Nanobody designs against a DUF892 family protein from Geobacteraceae

Target sequence: MANKPIAIYLNDHLAGSVTALQILDSLLKRQTGTTLERALAELRSEIADDRRELEILMARLHIPESSTRKTAAWFSEKLYELKAQVDDPSGQLFLLEALDTLSIGIEGKALLWKALDAAAKSVHALQGMEYDYLIQRAAAQRNLVEKMRLRAARSALANGT

Starting nanobody (numbered sequentially, not by an antibody scheme): EVQLVESGGGVVQPGGSLRLSCVASRIIVSLSTMAWYRQTPGNQRDWLATILSSGSKFYADSVKGRFTVSRDNAKNTVYLQMNSLRPEDTALYYCRDKTNDYWGQGTLVTVSS

Computed backbone of the complex, before any changes:
Amino acid sequence: MANKPIAIYLNDHLAGSVTALQILDSLLKRQTGTTLERALAELRSEIADDRRELEILMARLHIPESSTRKTAAWFSEKLYELKAQVDDPSGQLFLLEALDTLSIGIEGKALLWKALDAAAKSVHALQGMEYDYLIQRAAAQRNLVEKMRLRAARSALANGT
Amino acid sequence: EVQLVESGGGVVQPGGSLRLSCVASRIIVSLSTMAWYRQTPGNQRDWLATILSSGSKFYADSVKGRFTVSRDNAKNTVYLQMNSLRPEDTALYYCRDKTNDYWGQGTLVTVSS
């Protein structure tokens, strides 16, 4: 199980979820006291729940969690690059690009659930997961991120200077 | 230990309505992801509806438009309002705290003339 394609696929997505939560933690730190704080906190809680669902599935399949630190390094470097941007005095470019990255991660999660749902038609061990719910939740999460992202874009990109 | 107690099941005619309740202890339902499932003999439990701590609600296609999940935070209770019931809705209905992975013992709904 550990070296089979399903183990690789699930571990790749698990590593992505770790970085998504790190992005949300950085966003929450910067958005404390703003109108975005509550929505970001709820989004973080929902994404943590989605990670827990994946961990439960991996345990049911007897798939050990691989070393996620190596797989998550790319996202950690992206977050570091965003934090190091000095030409962003309002923080709106950081907000926009962090939300871009989060939106991509959430779509990747939706693709995970759809792929597992398709495989569950012939793989009994994948049945019993609530793929319809998880897919709907990912779509709702991405819609919320899109609203925040477009607001950030209007602020970050409209300054003409 | 979390305890979840479902109630409100019973016998109802096709087209009728029932409201199921799930009273929780040792958790705060407004801080948990709560869900409803049903099961017929010999089958896996089918997911029906979920309410997140945020209040966001999600439904299986088979019940969308007929069932509504809600909660009353003051009563620490989650509800499933079931309308336009059909004979195929006959099942044992379960409440689940997905955050802590606890299940209730179920309440029986029978839709029969």

All structures and binding outcomes here are computed predictions, and none has been checked by experiment.

Design 1. K98R changes a binder CDR3 lysine that forms salt bridges with the target's Glu53 and Glu130. When it is modeled, the complex is more stable than with the starting nanobody, so this design becomes the reference, the best so far on which further changes are made. Arg98 keeps the salt bridges and also packs against the target's Tyr133. The likely advantage is its flat guanidinium group, which can share its charge between carboxylates while lying against an aromatic ring.

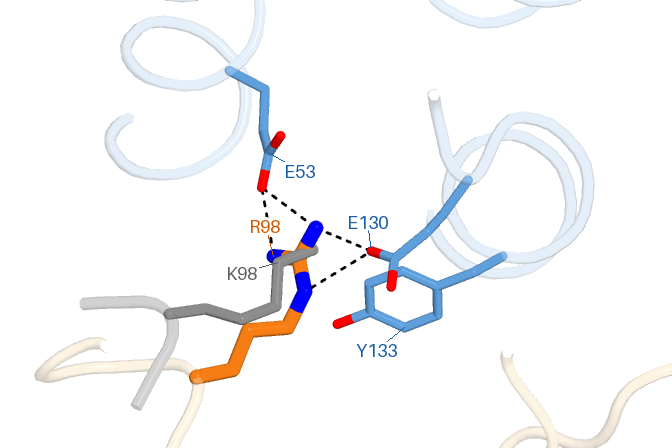
K98R with the target's Glu53, Glu130 and Tyr133, showing the old side chain in gray, the new one in orange and target residues in blue. Dashes in these pictures mark polar contacts in a single prediction; a bond that most other predictions lack is treated as absent in the text.

Design 2. S53V replaces a serine in the binder's CDR2 that has no lasting contact with the target. The predicted association is about on par with the reference, and the change is not kept. Val53 finds no regular partner either, so its extra hydrophobic surface probably has nothing to be buried against.

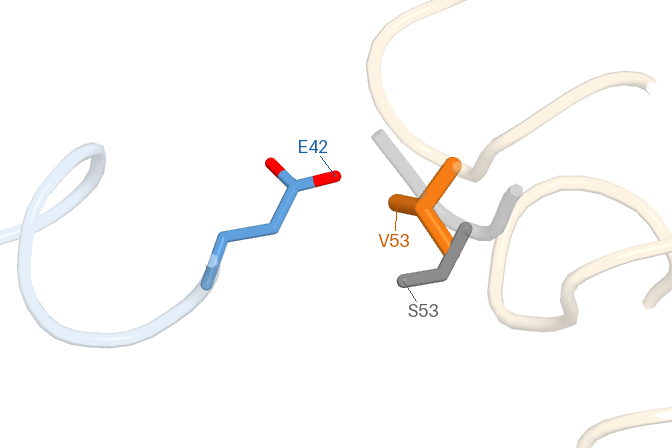
S53V with the target's Glu42.

Design 3. R98M puts an uncharged side chain in place of the binder arginine that pairs with the target's Glu53 and Glu130 and rests against Tyr133. With it introduced, the predicted affinity falls sharply, and the reference keeps Arg98. The variant cannot be placed on the target with confidence, so there are no new contacts to read. Methionine is long and could in principle pack against a ring, but it cannot form salt bridges, which suggests that this acidic site needs a positive charge.

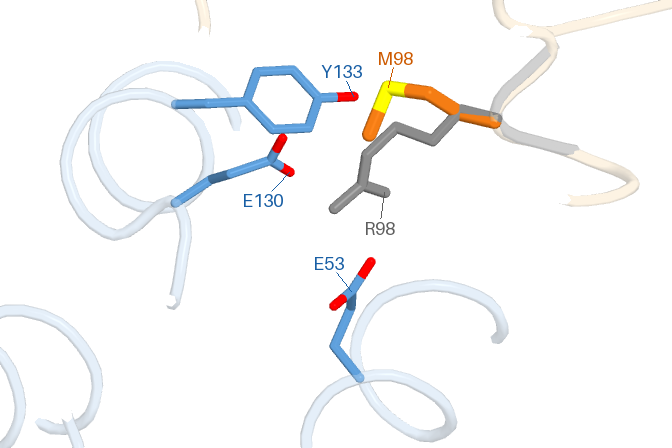
R98M laid onto the reference's pose, with the target's Glu53, Glu130 and Tyr133.

Design 4. S54L+R96L changes the binder's Ser54 in CDR2, which only grazes the target's Glu42, and Arg96 in CDR3, which forms a salt bridge with the target's Glu130. The predicted hold on the target is much looser, and neither change is kept. No reliable binding arrangement emerges. Losing the charge opposite Glu130 is a plausible cause, but a leucine beside Glu42 may also be unwelcome, and this design cannot separate the two effects.

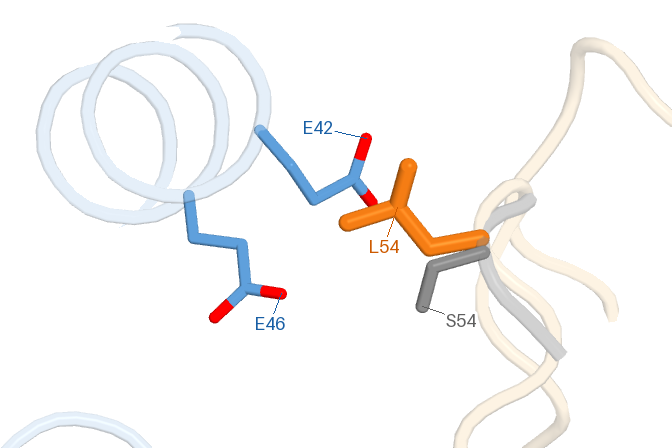
S54L laid onto the reference's pose, with the target's Glu42 and Glu46.

Design 5. T50I alters a binder CDR2 threonine that sits against the target's Tyr133. The predicted affinity exceeds that of the reference, and the design, carrying K98R+T50I, takes its place. Ile50 touches the same tyrosine and gains no new partner. Isoleucine retains threonine's branch at the beta carbon while trading the hydroxyl for a slightly larger hydrocarbon group, so it probably gives the ring a better nonpolar surface to rest on.

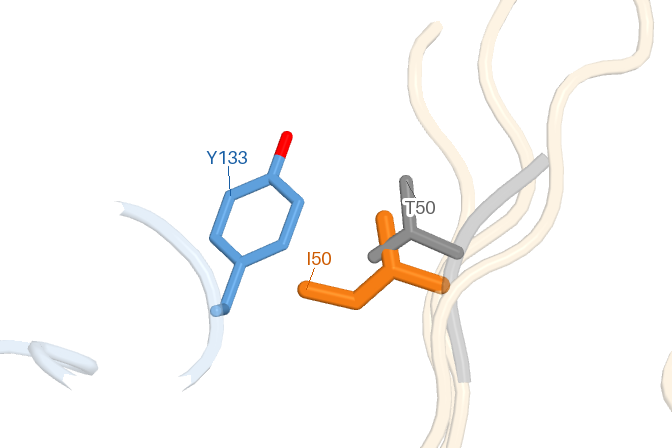
T50I with the target's Tyr133.

Design 6. F58S shrinks a binder CDR2 phenylalanine that lies across the target's Tyr133, Gln136, Arg137 and Ala140. According to the prediction, it makes the binder far worse at holding the target, and Phe58 stays. The model offers no trustworthy complex. Those target residues follow one face of a helix over about two turns, and a small polar serine presumably leaves bare the surface that the phenyl ring covers.

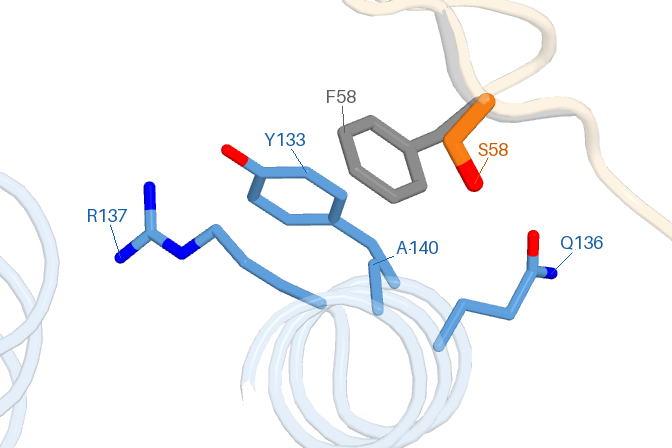
F58S laid onto the reference's pose, with the target's Tyr133, Gln136, Arg137 and Ala140.

Design 7. T33S removes a methyl group from a binder CDR1 residue that just brushes the target's Tyr133. When it is modeled, the complex is destabilized, and the change is dropped. Ser33 has no consistent contact with the target. Elsewhere, the binder's Leu52 now packs against Tyr133 and its Lys64 forms a hydrogen bond with the target's Gln136, but these gains do not make up the loss. The methyl may help shape the packing around the tyrosine, though so light a contact does not fully explain the result.

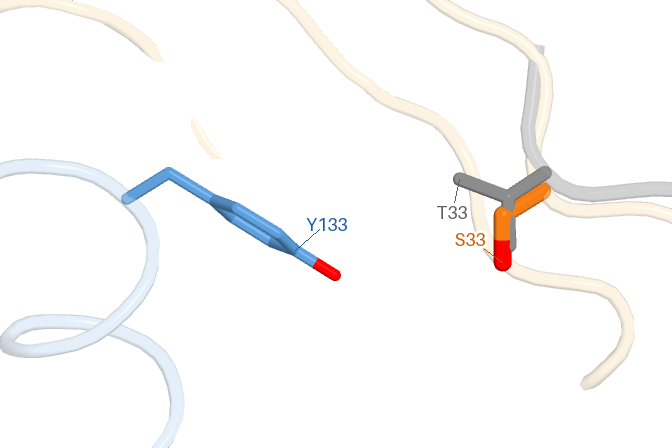
T33S with the target's Tyr133.

Design 8. F58P substitutes proline for the binder ring that covers the target's Tyr133, Gln136, Arg137 and Ala140. The predicted association is strongly disfavored relative to the reference, which is unchanged. The variant has no dependable position on the target. Like serine, proline is probably too small to span the helix face, and its constrained backbone and missing amide hydrogen may also disturb the binder's strand.

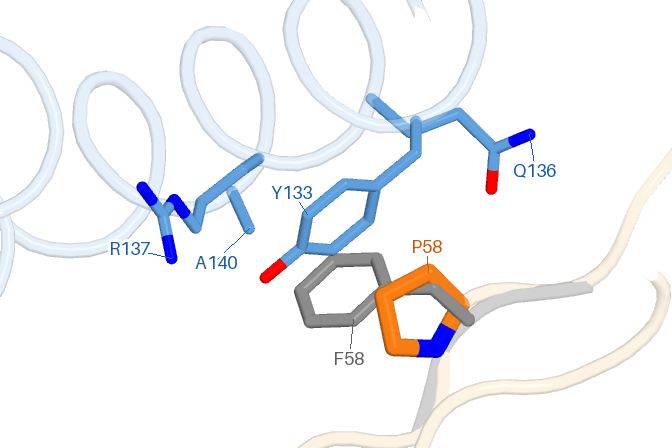
F58P laid onto the reference's pose, with the target's Tyr133, Gln136, Arg137 and Ala140.

Design 9. F58E+R98H changes both the binder's Phe58, which packs along the target helix from Tyr133 to Ala140, and its Arg98, which engages the target's Glu53, Glu130 and Tyr133. With the pair introduced, the predicted affinity drops steeply, and both are discarded. The model settles on no convincing complex. Glutamate gives up the aromatic surface and adds negative charge against an acidic target site, while histidine is shorter than arginine and mostly neutral at physiological pH. Either could be enough to account for the loss.

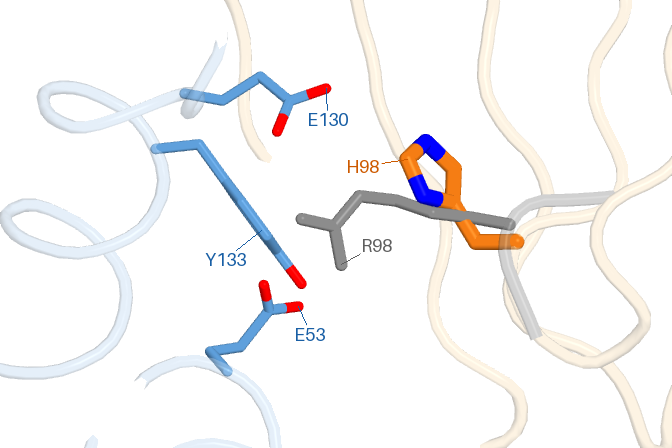
R98H laid onto the reference's pose, with the target's Glu53, Glu130 and Tyr133.

Design 10. R98K restores the starting lysine, now alongside Ile50, where the binder's arginine pairs with the target's Glu53 and Glu130 and touches Tyr133. The modeled hold is much looser, so Arg98 is retained. Lys98 still makes the salt bridges but loses the tyrosine contact, which suggests that charge is only part of what arginine supplies. The loss is larger than the gain from the opposite change in design 1. Ile50 and Arg98 may support each other around Tyr133, but the contacts alone do not explain the difference in size.

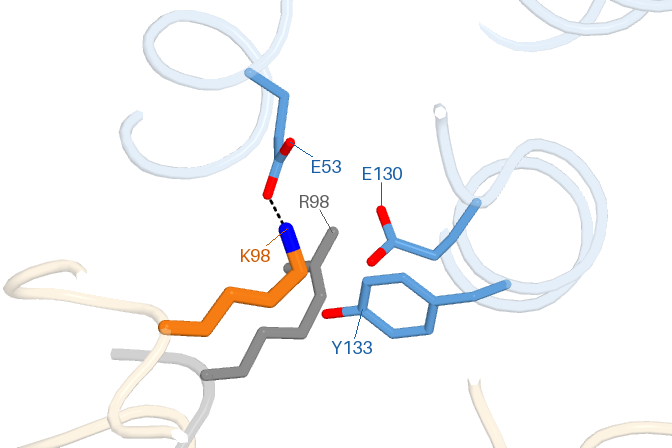
R98K with the target's Glu53, Glu130 and Tyr133.

Design 11. R96F places an aromatic ring where the binder's CDR3 makes a salt bridge to the target's Glu130. The predicted affinity trails that of the reference by a wide margin, and the change is set aside. No credible binding geometry is found. Because Arg96 is changed alone here, the result points to a need for it even with Arg98 still present, most likely for its charge. That reading also fits design 4, where leucine occupies this position.

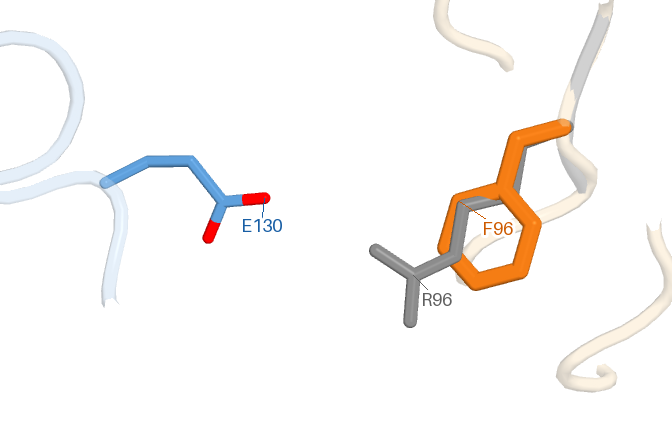
R96F laid onto the reference's pose, with the target's Glu130.

Design 12. F58V puts a compact hydrophobic residue in place of the binder phenylalanine that contacts the target's Tyr133, Gln136, Arg137 and Ala140. According to the prediction, the binder becomes much worse at holding the target, and the reference stands. Its placement is too uncertain to yield contacts. Valine is nonpolar and comfortable in a strand, so, taken with serine and proline, it suggests that the reach and flat face of the ring are what matter.

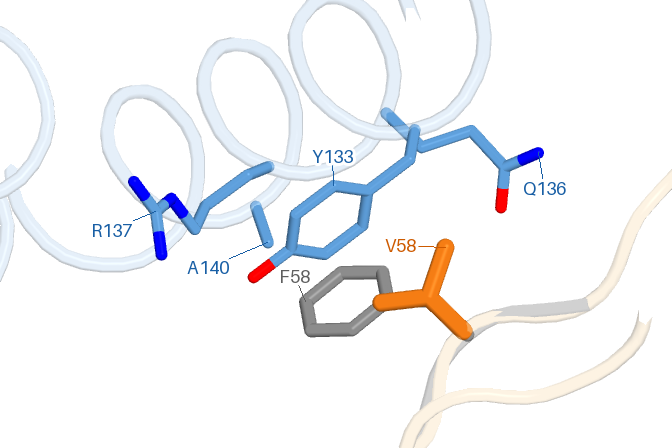
F58V laid onto the reference's pose, with the target's Tyr133, Gln136, Arg137 and Ala140.

Design 13. L52F+R98G enlarges the binder's Leu52 in CDR2, which rests against the target's Glu46, and removes the Arg98 side chain that meets the target's Glu53, Glu130 and Tyr133. When the pair is modeled, the complex is severely destabilized, and neither change goes forward. There is no well-defined arrangement to inspect. Given the other substitutions of Arg98, glycine could explain the whole loss, so little can be concluded about Phe52.

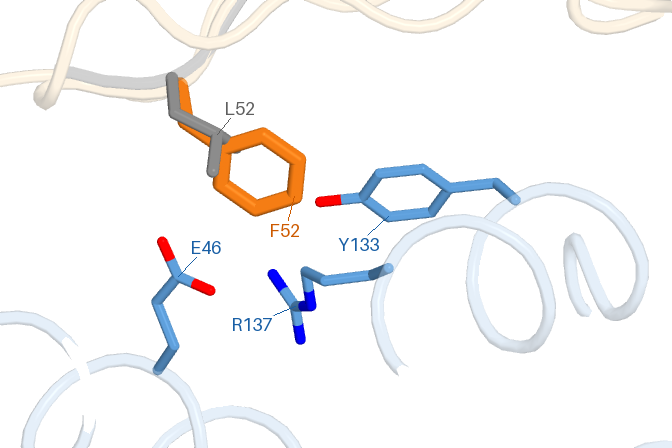
L52F laid onto the reference's pose, with the target's Glu46, Tyr133 and Arg137.

Design 14. I50M exchanges the binder's branched isoleucine, packed against the target's Tyr133, for a longer, unbranched side chain. The predicted association is heavily disfavored relative to the reference, and Ile50 remains. The prediction gives no secure placement. Since both threonine and isoleucine support a modeled complex, the position appears to want a compact, beta-branched shape as well as nonpolar character. Methionine may be too long or too flexible for the space beside the ring.

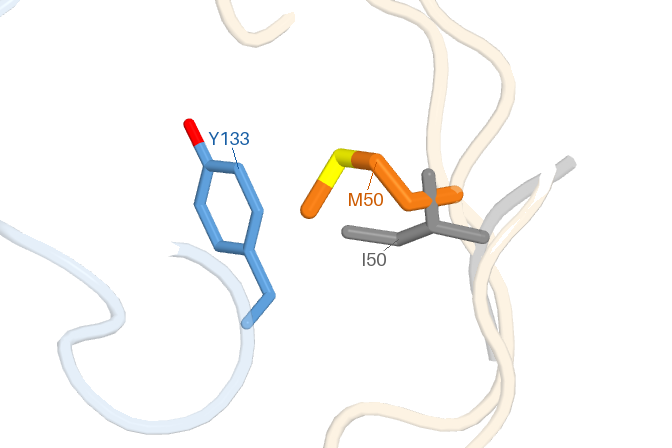
I50M with the target's Tyr133.

Design 15. S53P+D101N changes the binder's Ser53 in CDR2 and Asp101 in CDR3, neither of which is in regular contact with the target. With both introduced, the predicted affinity rises, and this design becomes the reference. Pro53 and Asn101 make no steady contact either, so the contacts do not explain the gain. Proline may stiffen the CDR2 loop, and asparagine removes a negative charge from a binder that faces an acidic surface. Neither change is tested alone, so the credit belongs to the pair.

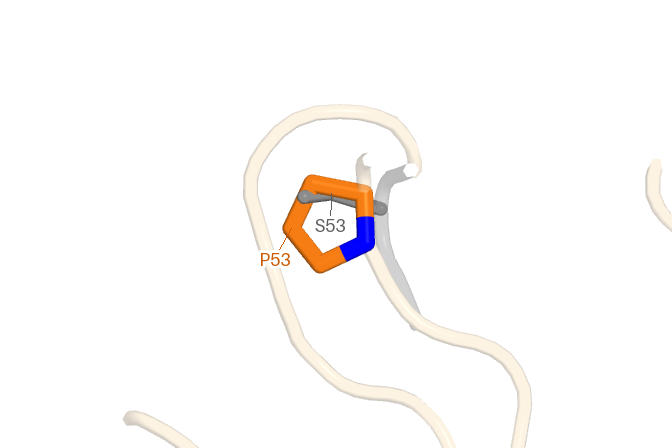
Close-up of S53P, with no target residue near enough to be drawn.

Design 16. L52F+Y59F changes the binder's Leu52, which lies against the target's Glu46, and Tyr59, also in CDR2, whose backbone forms a hydrogen bond with the target's Gln136. The predicted hold is far looser, and the reference is left as it is. The variant has no convincing fit to the target. Removing the tyrosine hydroxyl need not break a backbone hydrogen bond, so crowding by Phe52 is a reasonable suspect. However, L52F is never tested alone, and an indirect effect of Y59F remains possible.

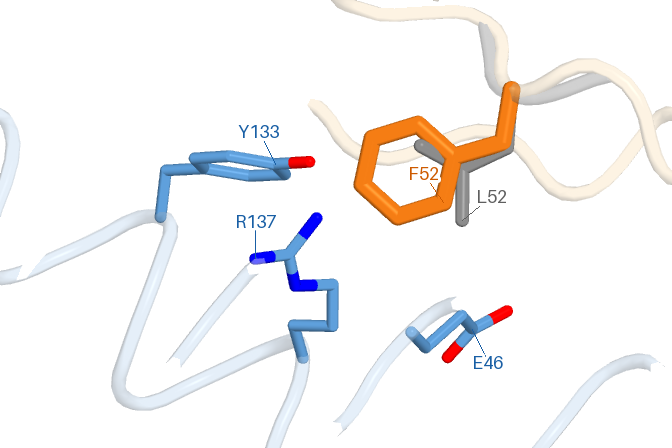
L52F laid onto the reference's pose, with the target's Glu46, Tyr133 and Arg137.

The best design overall is design 15, which carries T50I+S53P+K98R+D101N. It is predicted to bind far better than the starting nanobody, although confidence in its modeled interface is only moderate.

Final sequence: EVQLVESGGGVVQPGGSLRLSCVASRIIVSLSTMAWYRQTPGNQRDWLAIILPSGSKFYADSVKGRFTVSRDNAKNTVYLQMNSLRPEDTALYYCRDRTNNYWGQGTLVTVSS

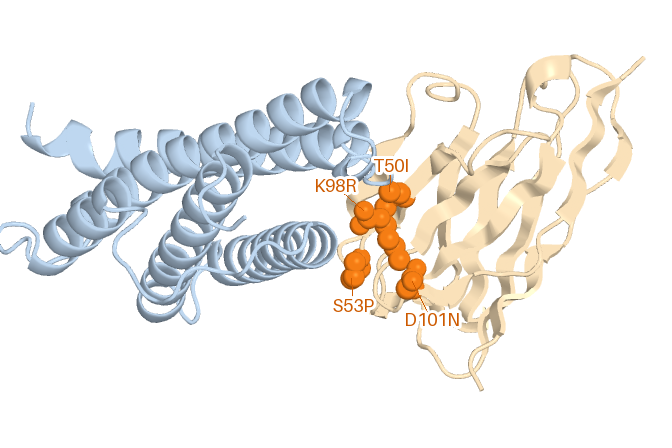
The whole final complex, with the target in pale blue, the binder in pale orange and the side chains that differ from the start as orange spheres.

Against this target, the predictions favor positive charge at the acidic patch and closely fitted packing around Tyr133. The binder's Arg96 pairs with the target's loop residue Glu130, while Arg98 pairs with Glu130 and Glu53 and also touches Tyr133, a contact that lysine does not make. Binder position 58 does best with phenylalanine, whose ring spans the target's Tyr133, Gln136, Arg137 and Ala140. Position 50 prefers compact, branched isoleucine, and position 33 prefers threonine to serine. Away from direct contact, Pro53 and Asn101 are favored as a pair.

The rest of the modeled interface is less well explored. In the binder's framework, Tyr37 hydrogen-bonds to the target's Glu130, and Trp47 packs against Glu130, Asp132 and Tyr133. Neither is varied, nor is the binder's Asp61, which sits near the like charge of the target's Asp132. The binder's Leu52, Ser54 and Tyr59 meet the target's Glu46, Glu42 and Gln136 respectively, and are changed only in unfavorable pairs, so their individual requirements are open. What the predictions most clearly argue against is giving up either interface arginine, putting a small side chain at position 58, or lengthening position 50 to methionine.